Side-chain changes in a minibinder against a Prevotellaceae PIN domain protein

The target was a PIN domain protein from Prevotellaceae, possibly one domain of a longer chain. Its site was a mostly helical surface, with a nonpolar patch flanked by glutamates.

Target sequence: MKNVLIDTNVILDFLMKREGFFEDARNVLALGYNKCYTLYLSSLSFSNIAYIARKKYTGDALYECFSEIRELVNVSSVNEVEVDSAIKLRSKDFEDALQYYSAKSVKADYIITRNTNDFTYSDIKVLTPREFTSLYL

Starting minibinder, 94 residues: GKYKEFKELMEKMSAEEFEEFLEEAKKFAERYEKKTGKKIPGSAEEMIEAIKNGEYNPKLEMQIKNYLMRLFLSFDDEEKKELIEVAKKILGLN

In silico complex, binder last:
Amino acid sequence: MKNVLIDTNVILDFLMKREGFFEDARNVLALGYNKCYTLYLSSLSFSNIAYIARKKYTGDALYECFSEIRELVNVSSVNEVEVDSAIKLRSKDFEDALQYYSAKSVKADYIITRNTNDFTYSDIKVLTPREFTSLYL
Amino acid sequence: GKYKEFKELMEKMSAEEFEEFLEEAKKFAERYEKKTGKKIPGSAEEMIEAIKNGEYNPKLEMQIKNYLMRLFLSFDDEEKKELIEVAKKILGLN
């Protein structure tokens, strides 16, 4: 069993059908059915999705979208430890640091992101969606 | 919701039912390719032939399920419902 943290942007690639990125994100999410993987999305990511996708998912549509995402992914927490650790890290992107420590909280084996250079400090293996699915399809 | 329902339907399928579902899935994959110019990764034809050749095993079953899930996630809600109804018909449900 492998624990996989998905970067917020990868979920948005799927939800917003972002040209050039949708299919790779779709392929990652499809692996969540596979009993060998548990997919995680940080609790912080839901707040970001609600804001970024607010024009596409209005009213009850947002909650229907979240209910369906929750059938595909589990949630990793962002609590005091993750915040304090991200502050101490002093990386250039605080939000990515929160996701990294959220990934550590669930003992993630992988972080999946389009921008692997955003996680250079990570002791968790960081892969693009395409790199990840190429290993396991 | 529809994701959980589709997963549960696939868990009920025998090798023969997957063979039948893959034949139907080829039509959906062709539809996707016509609309987008992009192929769904994997080959329904190869998986069907593997089943016919007696090569059905847990690894092939996982490949089939992953392919069908990629297909399911490619479509809007109406097409997702259509795939669910095809799966139900194959299983003799409704």

The binder's fourth helix lay across target Phe14, Leu29, Ala30 and Tyr33, while its N-terminus and first helix met target Glu68 and Glu71. All structures and binding outcomes here were predicted by computer rather than measured. Each round made a change to the best design so far, called the parent.

The first round tried Tyr3Pro in the binder's first helix, where the tyrosine rested against target Glu68, Glu71 and Leu72 and made a backbone hydrogen bond to Glu71. When Tyr3Pro was introduced, predicted binding improved, and the variant became the parent. Proline lay against target Tyr33, Glu68 and Glu71. Hydrogen bonds formed from the binder's Lys2 backbone to target Glu68 and from binder Asn66 to target Asn34, while binder Met10 and Glu11 left Tyr33. Proline often suits the first turn of a helix, and it may have reseated this end of the binder.

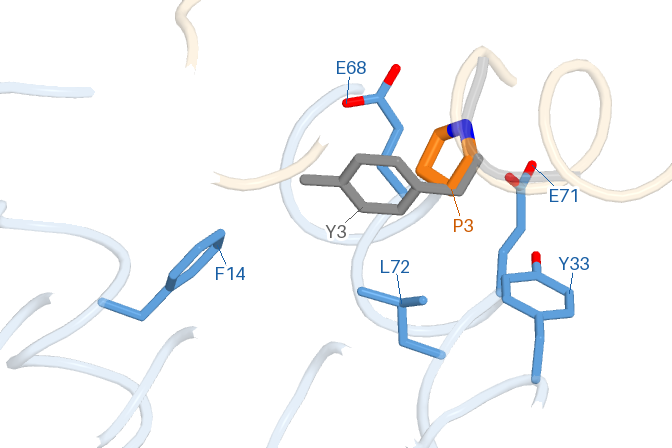
Tyr3Pro, with the old side chain in gray, the new one in orange, and target Phe14, Tyr33, Glu68, Glu71 and Leu72 in blue. These views use one predicted model apiece and draw its polar contacts as dashes; only those that persist from model to model count as bonds in the text.

Round two made Tyr32Glu in the binder's second helix, replacing a side chain that hydrogen-bonded to target Glu23. Carrying Tyr32Glu, the binder was predicted to attach less firmly. The glutamate found no lasting partner, and the hydrogen bonds gained in round one disappeared. A negative charge was probably unwelcome so near Glu23.

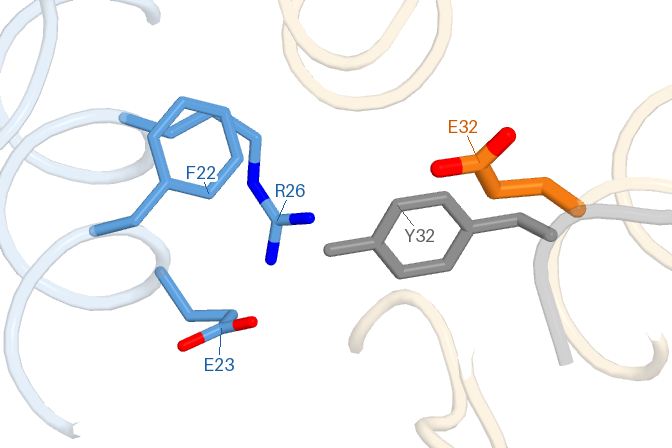
Tyr32Glu beside target Phe22, Glu23 and Arg26.

Round three brought Arg70Lys to the binder's fourth helix, where arginine lay along target Asn27, Ala30 and Leu137. The change hurt predicted binding. Lysine kept Asn27 and Ala30 but no longer reached Leu137, and binder Asn66 lost its bond to target Asn34. Because the charge was conserved, the difference probably lay in how the side chain covered this surface.

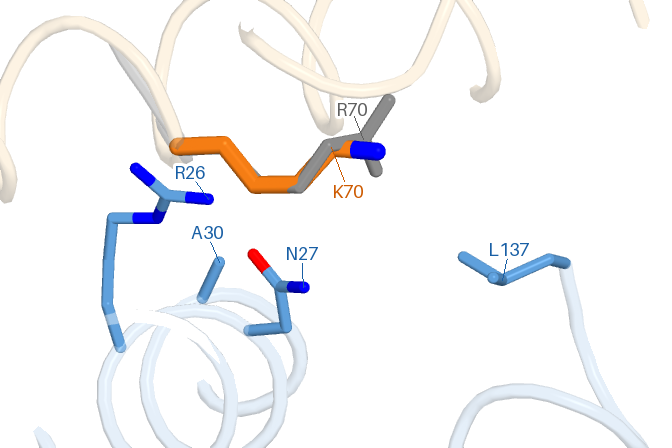
Arg70Lys with target Arg26, Asn27, Ala30 and Leu137.

Round four tested Lys4Gln in the first helix. The binder's lysine leaned on target Glu71 and made backbone hydrogen bonds to both Glu71 and Tyr33. The computed verdict on the variant was detrimental. Glutamine preserved the Glu71 contacts, but the bond to Tyr33 went, as did that from binder Lys2 to target Glu68. Removing a positive charge beside these glutamates may have loosened the helix's hold.

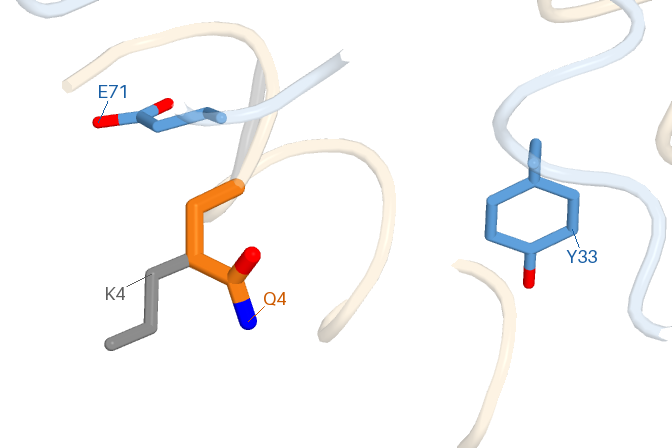
Lys4Gln beside target Tyr33 and Glu71.

In round five, Tyr32Gly replaced the binder tyrosine that bonded to target Glu23. Versus the parent, Tyr32Gly was predicted to bind far worse. Glycine made no stable contact, binder Lys38 lost its salt bridge to target Glu19, and binder Lys2 and Asn66 lost their hydrogen bonds. Glycine favors flexibility over helix formation, so it may have unsettled the second helix and its surroundings.

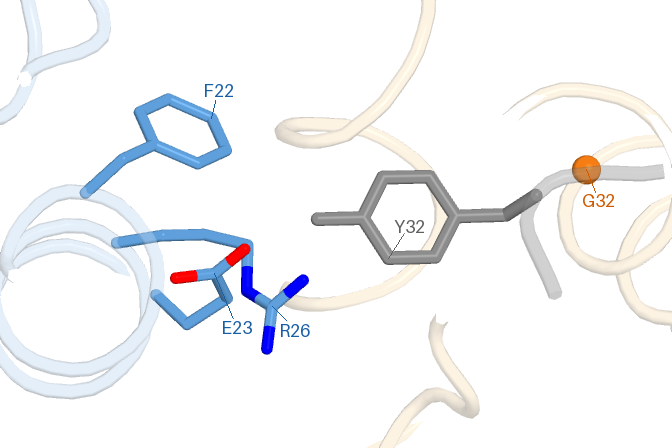
Tyr32Gly with target Phe22, Glu23 and Arg26.

Round six made Leu73Gln in the binder's fourth helix, where leucine nestled among target Phe14, Leu29, Ala30 and Leu72. When it was introduced into the parent, predicted binding was greatly weakened. The variant could not be placed reliably on the target, so its contacts were unknown. The likely cost was putting a polar amide into a nonpolar pocket with little to satisfy its hydrogen bonds.

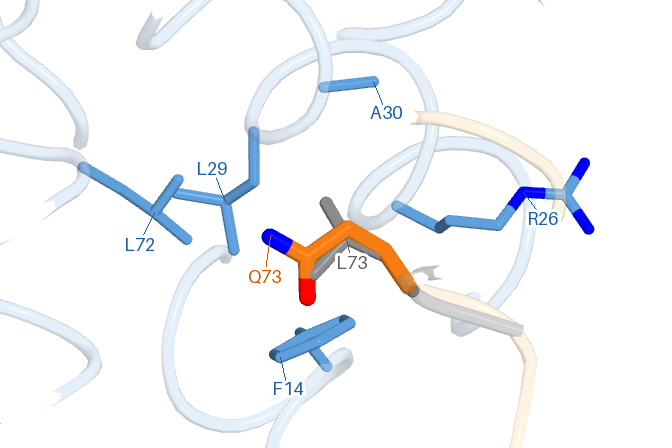
Leu73Gln laid onto the parent's pose, with target Phe14, Arg26, Leu29, Ala30 and Leu72.

Round seven tried Lys7Tyr in the binder's first helix, where lysine rested on target Tyr33. Carrying Lys7Tyr, the binder was expected to attach more firmly, and the change joined Tyr3Pro in the parent. The new tyrosine also lay against Tyr33, and binder Met62 gained contact with target Cys36. Either ring packing or the removal of a positive charge near target Lys35 could have helped, and this round alone could not separate them.

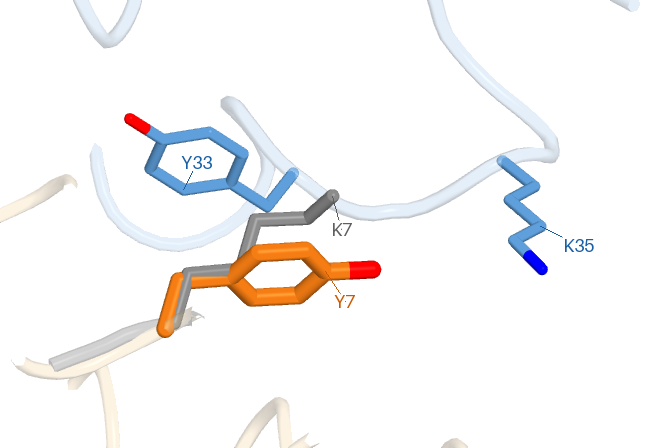
Lys7Tyr beside target Tyr33 and Lys35.

Round eight tested Leu73Phe, at the binder leucine held by target Phe14, Leu29, Ala30 and Leu72. The change badly hurt modelled binding. The ring kept Phe14, Leu29 and Ala30, lost Leu72, and reached target Arg26 and Tyr33. Nonpolar character was apparently not enough, and a broad, flat ring may have fitted poorly where a branched side chain had sat.

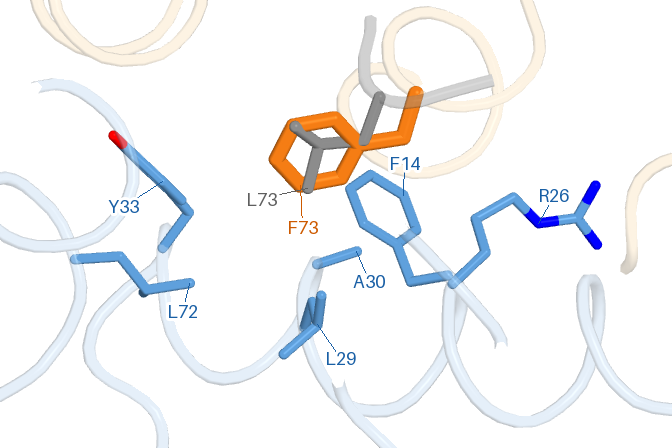
Leu73Phe among target Phe14, Arg26, Leu29, Ala30, Tyr33 and Leu72.

In round nine, Tyr7Phe removed the hydroxyl from the binder ring lying against target Tyr33. The prediction judged the change largely inconsequential, and the parent kept tyrosine. Phenylalanine held the same contact, and the backbone of binder Lys4 gained a hydrogen bond to Tyr33. The hydroxyl therefore seemed dispensable.

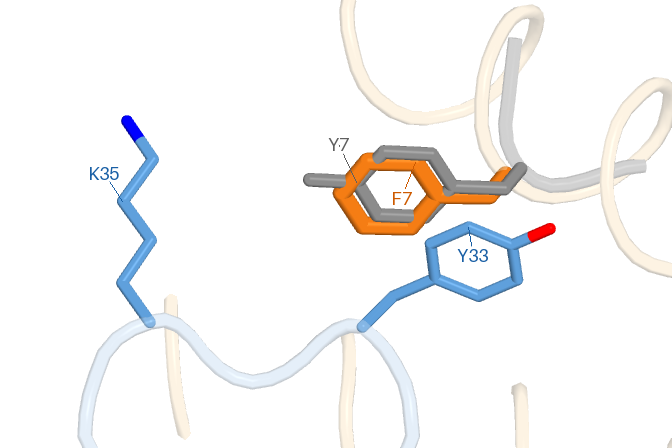
Tyr7Phe with target Tyr33 and Lys35.

Round ten made Gly1Lys at the binder's N-terminus, whose backbone hydrogen-bonded to target Glu71. Versus the parent, Gly1Lys bound worse in the model. Lysine only grazed target Ser67 and Glu68, and the bond to Glu71 was gone. Although its charge suited the acidic surroundings, adding a side chain may have disturbed the backbone geometry that glycine allowed.

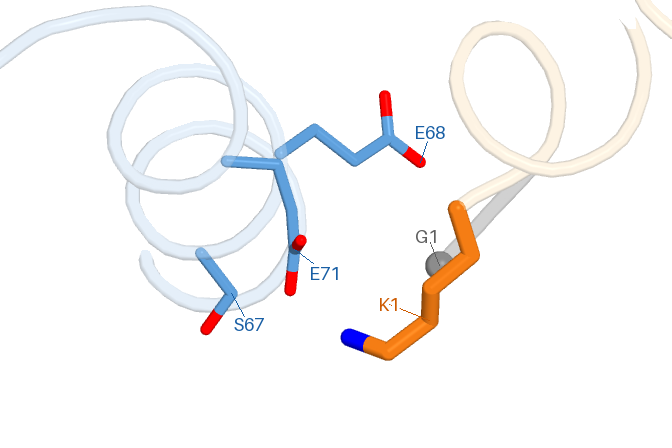
Gly1Lys near target Ser67, Glu68 and Glu71.

Round eleven tried Leu73Tyr, again replacing the binder's contact with target Phe14, Leu29, Ala30 and Leu72. When Leu73Tyr entered the parent, computed binding weakened sharply. Tyrosine traded Leu72 for target Arg26, and new hydrogen bonds from binder Lys4 and Tyr7 to target Tyr33 did not compensate. As with phenylalanine, the ring was probably too bulky or too flat for the pocket.

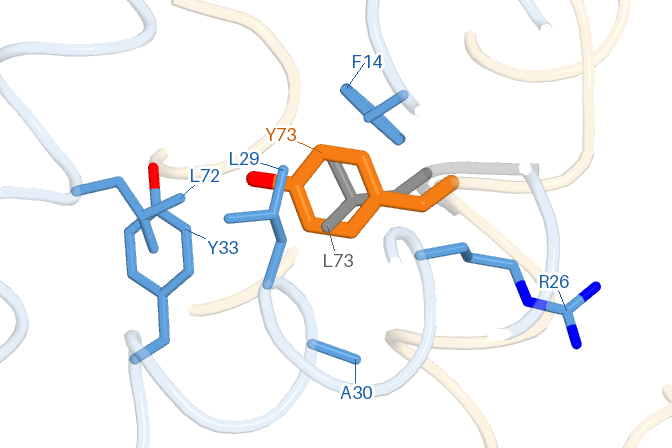
Leu73Tyr among target Phe14, Arg26, Leu29, Ala30, Tyr33 and Leu72.

Round twelve tested Gly1Asp at the binder glycine bonded to target Glu71. Carrying Gly1Asp, the binder was predicted to attach much less firmly. Aspartate merely brushed Glu71, binder Lys4 stopped leaning on that residue, and binder Tyr32 lost its bond to target Glu23. Repulsion from the nearby glutamates plausibly added to the cost of giving up glycine.

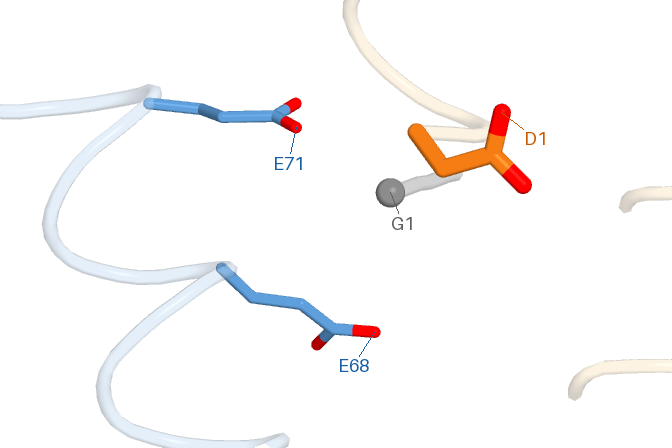
Gly1Asp near target Glu68 and Glu71.

Round thirteen made Arg70Ile, at a binder arginine that in this parent touched target Asn27 and Ala30. The change helped predicted binding and was carried forward with Tyr3Pro and Lys7Tyr. Isoleucine kept those contacts and added target Arg26 and Leu137. Binder Met69 also reached target Asn34, while binder Tyr32 gave up its bond to target Glu23. A compact nonpolar side chain probably covered this patch better, without placing a positive charge beside Arg26.

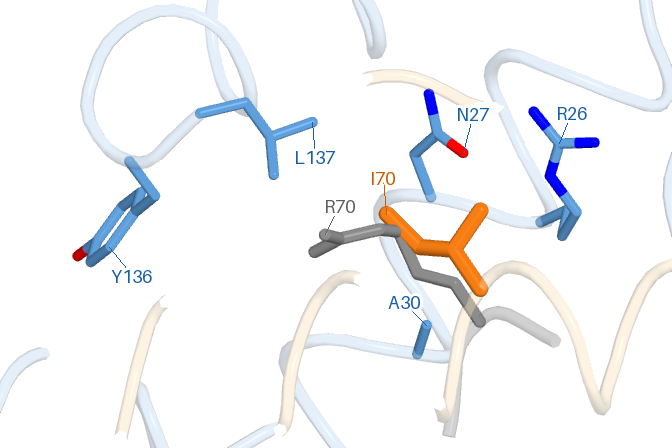
Arg70Ile with target Arg26, Asn27, Ala30, Tyr136 and Leu137.

Round fourteen tried Tyr7Arg, with the binder's tyrosine now resting against target Asn34 and Lys35. The variant's predicted effect was detrimental. Arginine lay on target Tyr33 instead, and binder Tyr32 switched its hydrogen bond from target Arg26 back to Glu23. Like the original lysine, arginine brought a positive charge near Lys35, which may explain why both fared worse than tyrosine.

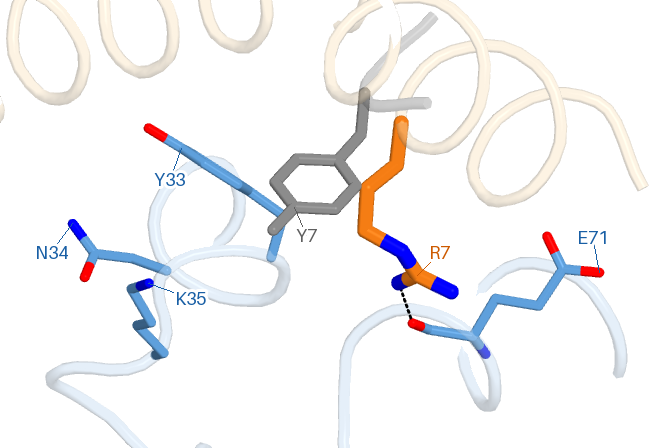
Tyr7Arg beside target Tyr33, Asn34, Lys35 and Glu71.

In round fifteen, Ile70Glu replaced the binder isoleucine spanning target Arg26, Asn27, Ala30 and Leu137. Versus the parent, Ile70Glu was expected to bind far worse. Glutamate retained only Asn27, and binder Asn66 lost both its contact with target Leu31 and its bond to target Asn34. Shielding a carboxylate from water against Ala30 and Leu137 probably cost more than any attraction to Arg26 could repay.

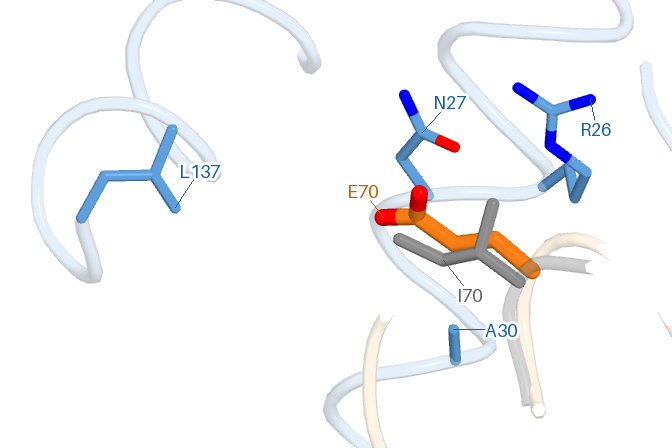
Ile70Glu with target Arg26, Asn27, Ala30 and Leu137.

Round sixteen tested Tyr7Gln, at the binder ring that met target Asn34 and Lys35. When it was introduced, predicted binding was left essentially unchanged, and tyrosine stayed. Glutamine only skimmed target Tyr33, Asn34 and Lys35, and binder Met69 lost contact with Asn34. That so light a touch sufficed suggested that the gain in round seven owed more to removing a charge than to adding a ring.

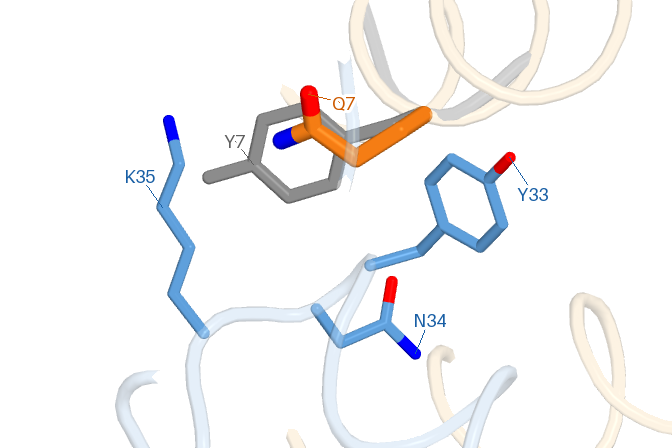
Tyr7Gln beside target Tyr33, Asn34 and Lys35.

Round seventeen made Tyr32Arg, where the binder's tyrosine now hydrogen-bonded to target Arg26. Carrying Tyr32Arg, the binder was predicted to attach about as firmly, and the parent was retained. The new arginine sat close to the like charge of Arg26, so the contacts did not explain the tolerance. Unlike glycine or glutamate, arginine may have both preserved the helix and suited the nearby target Glu23.

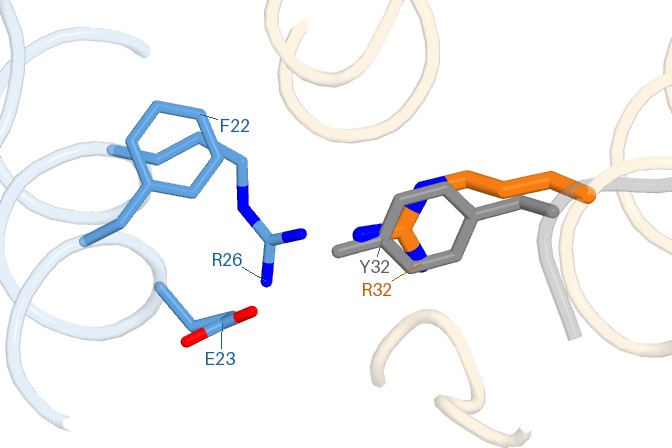
Tyr32Arg with target Phe22, Glu23 and Arg26.

The best design combined Tyr3Pro, Lys7Tyr and Arg70Ile. It was predicted to bind far better than the starting minibinder, and its interface was modelled with confidence.

Final sequence: GKPKEFYELMEKMSAEEFEEFLEEAKKFAERYEKKTGKKIPGSAEEMIEAIKNGEYNPKLEMQIKNYLMILFLSFDDEEKKELIEVAKKILGLN

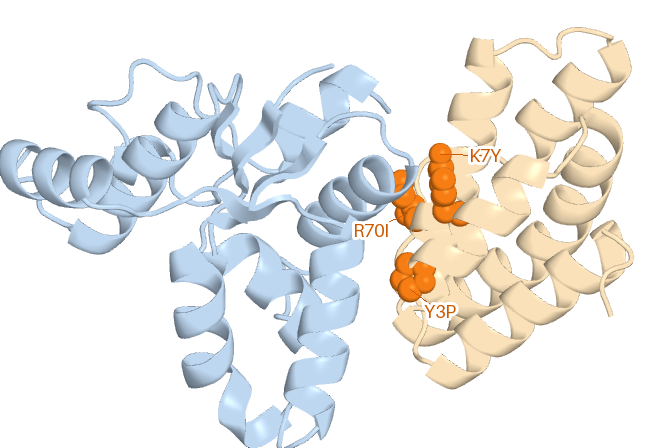
The whole final complex, with the target in pale blue, the binder in pale orange, and the Tyr3Pro, Lys7Tyr and Arg70Ile side chains as orange spheres.

The predictions favored a binder whose fourth helix presented branched, nonpolar side chains to the patch around target Ala30. Position 73 needed leucine against target Phe14 and Leu29, with the aromatic and polar replacements all heavily penalized. Position 70 did best with isoleucine between target Arg26 and Leu137, while charged residues, especially glutamate, did worse. Around this core, binder Met62 and Met69 supplied packing, Asn66 and Ser74 hydrogen-bonded to target Asn34 and Arg26 respectively, and binder Lys38 paired with target Glu19 and Glu23, though none of these positions was varied.

Near target Glu68 and Glu71, the predictions favored keeping binder Gly1 for its backbone hydrogen bond, with proline at position 3 and lysine at position 4. Binder position 7 preferred an uncharged side chain, and tyrosine, phenylalanine and glutamine served about equally, while position 32 accepted tyrosine or arginine. The choices to avoid at these edges were lysine or aspartate at position 1, a positive charge at position 7, and glutamate or glycine at position 32.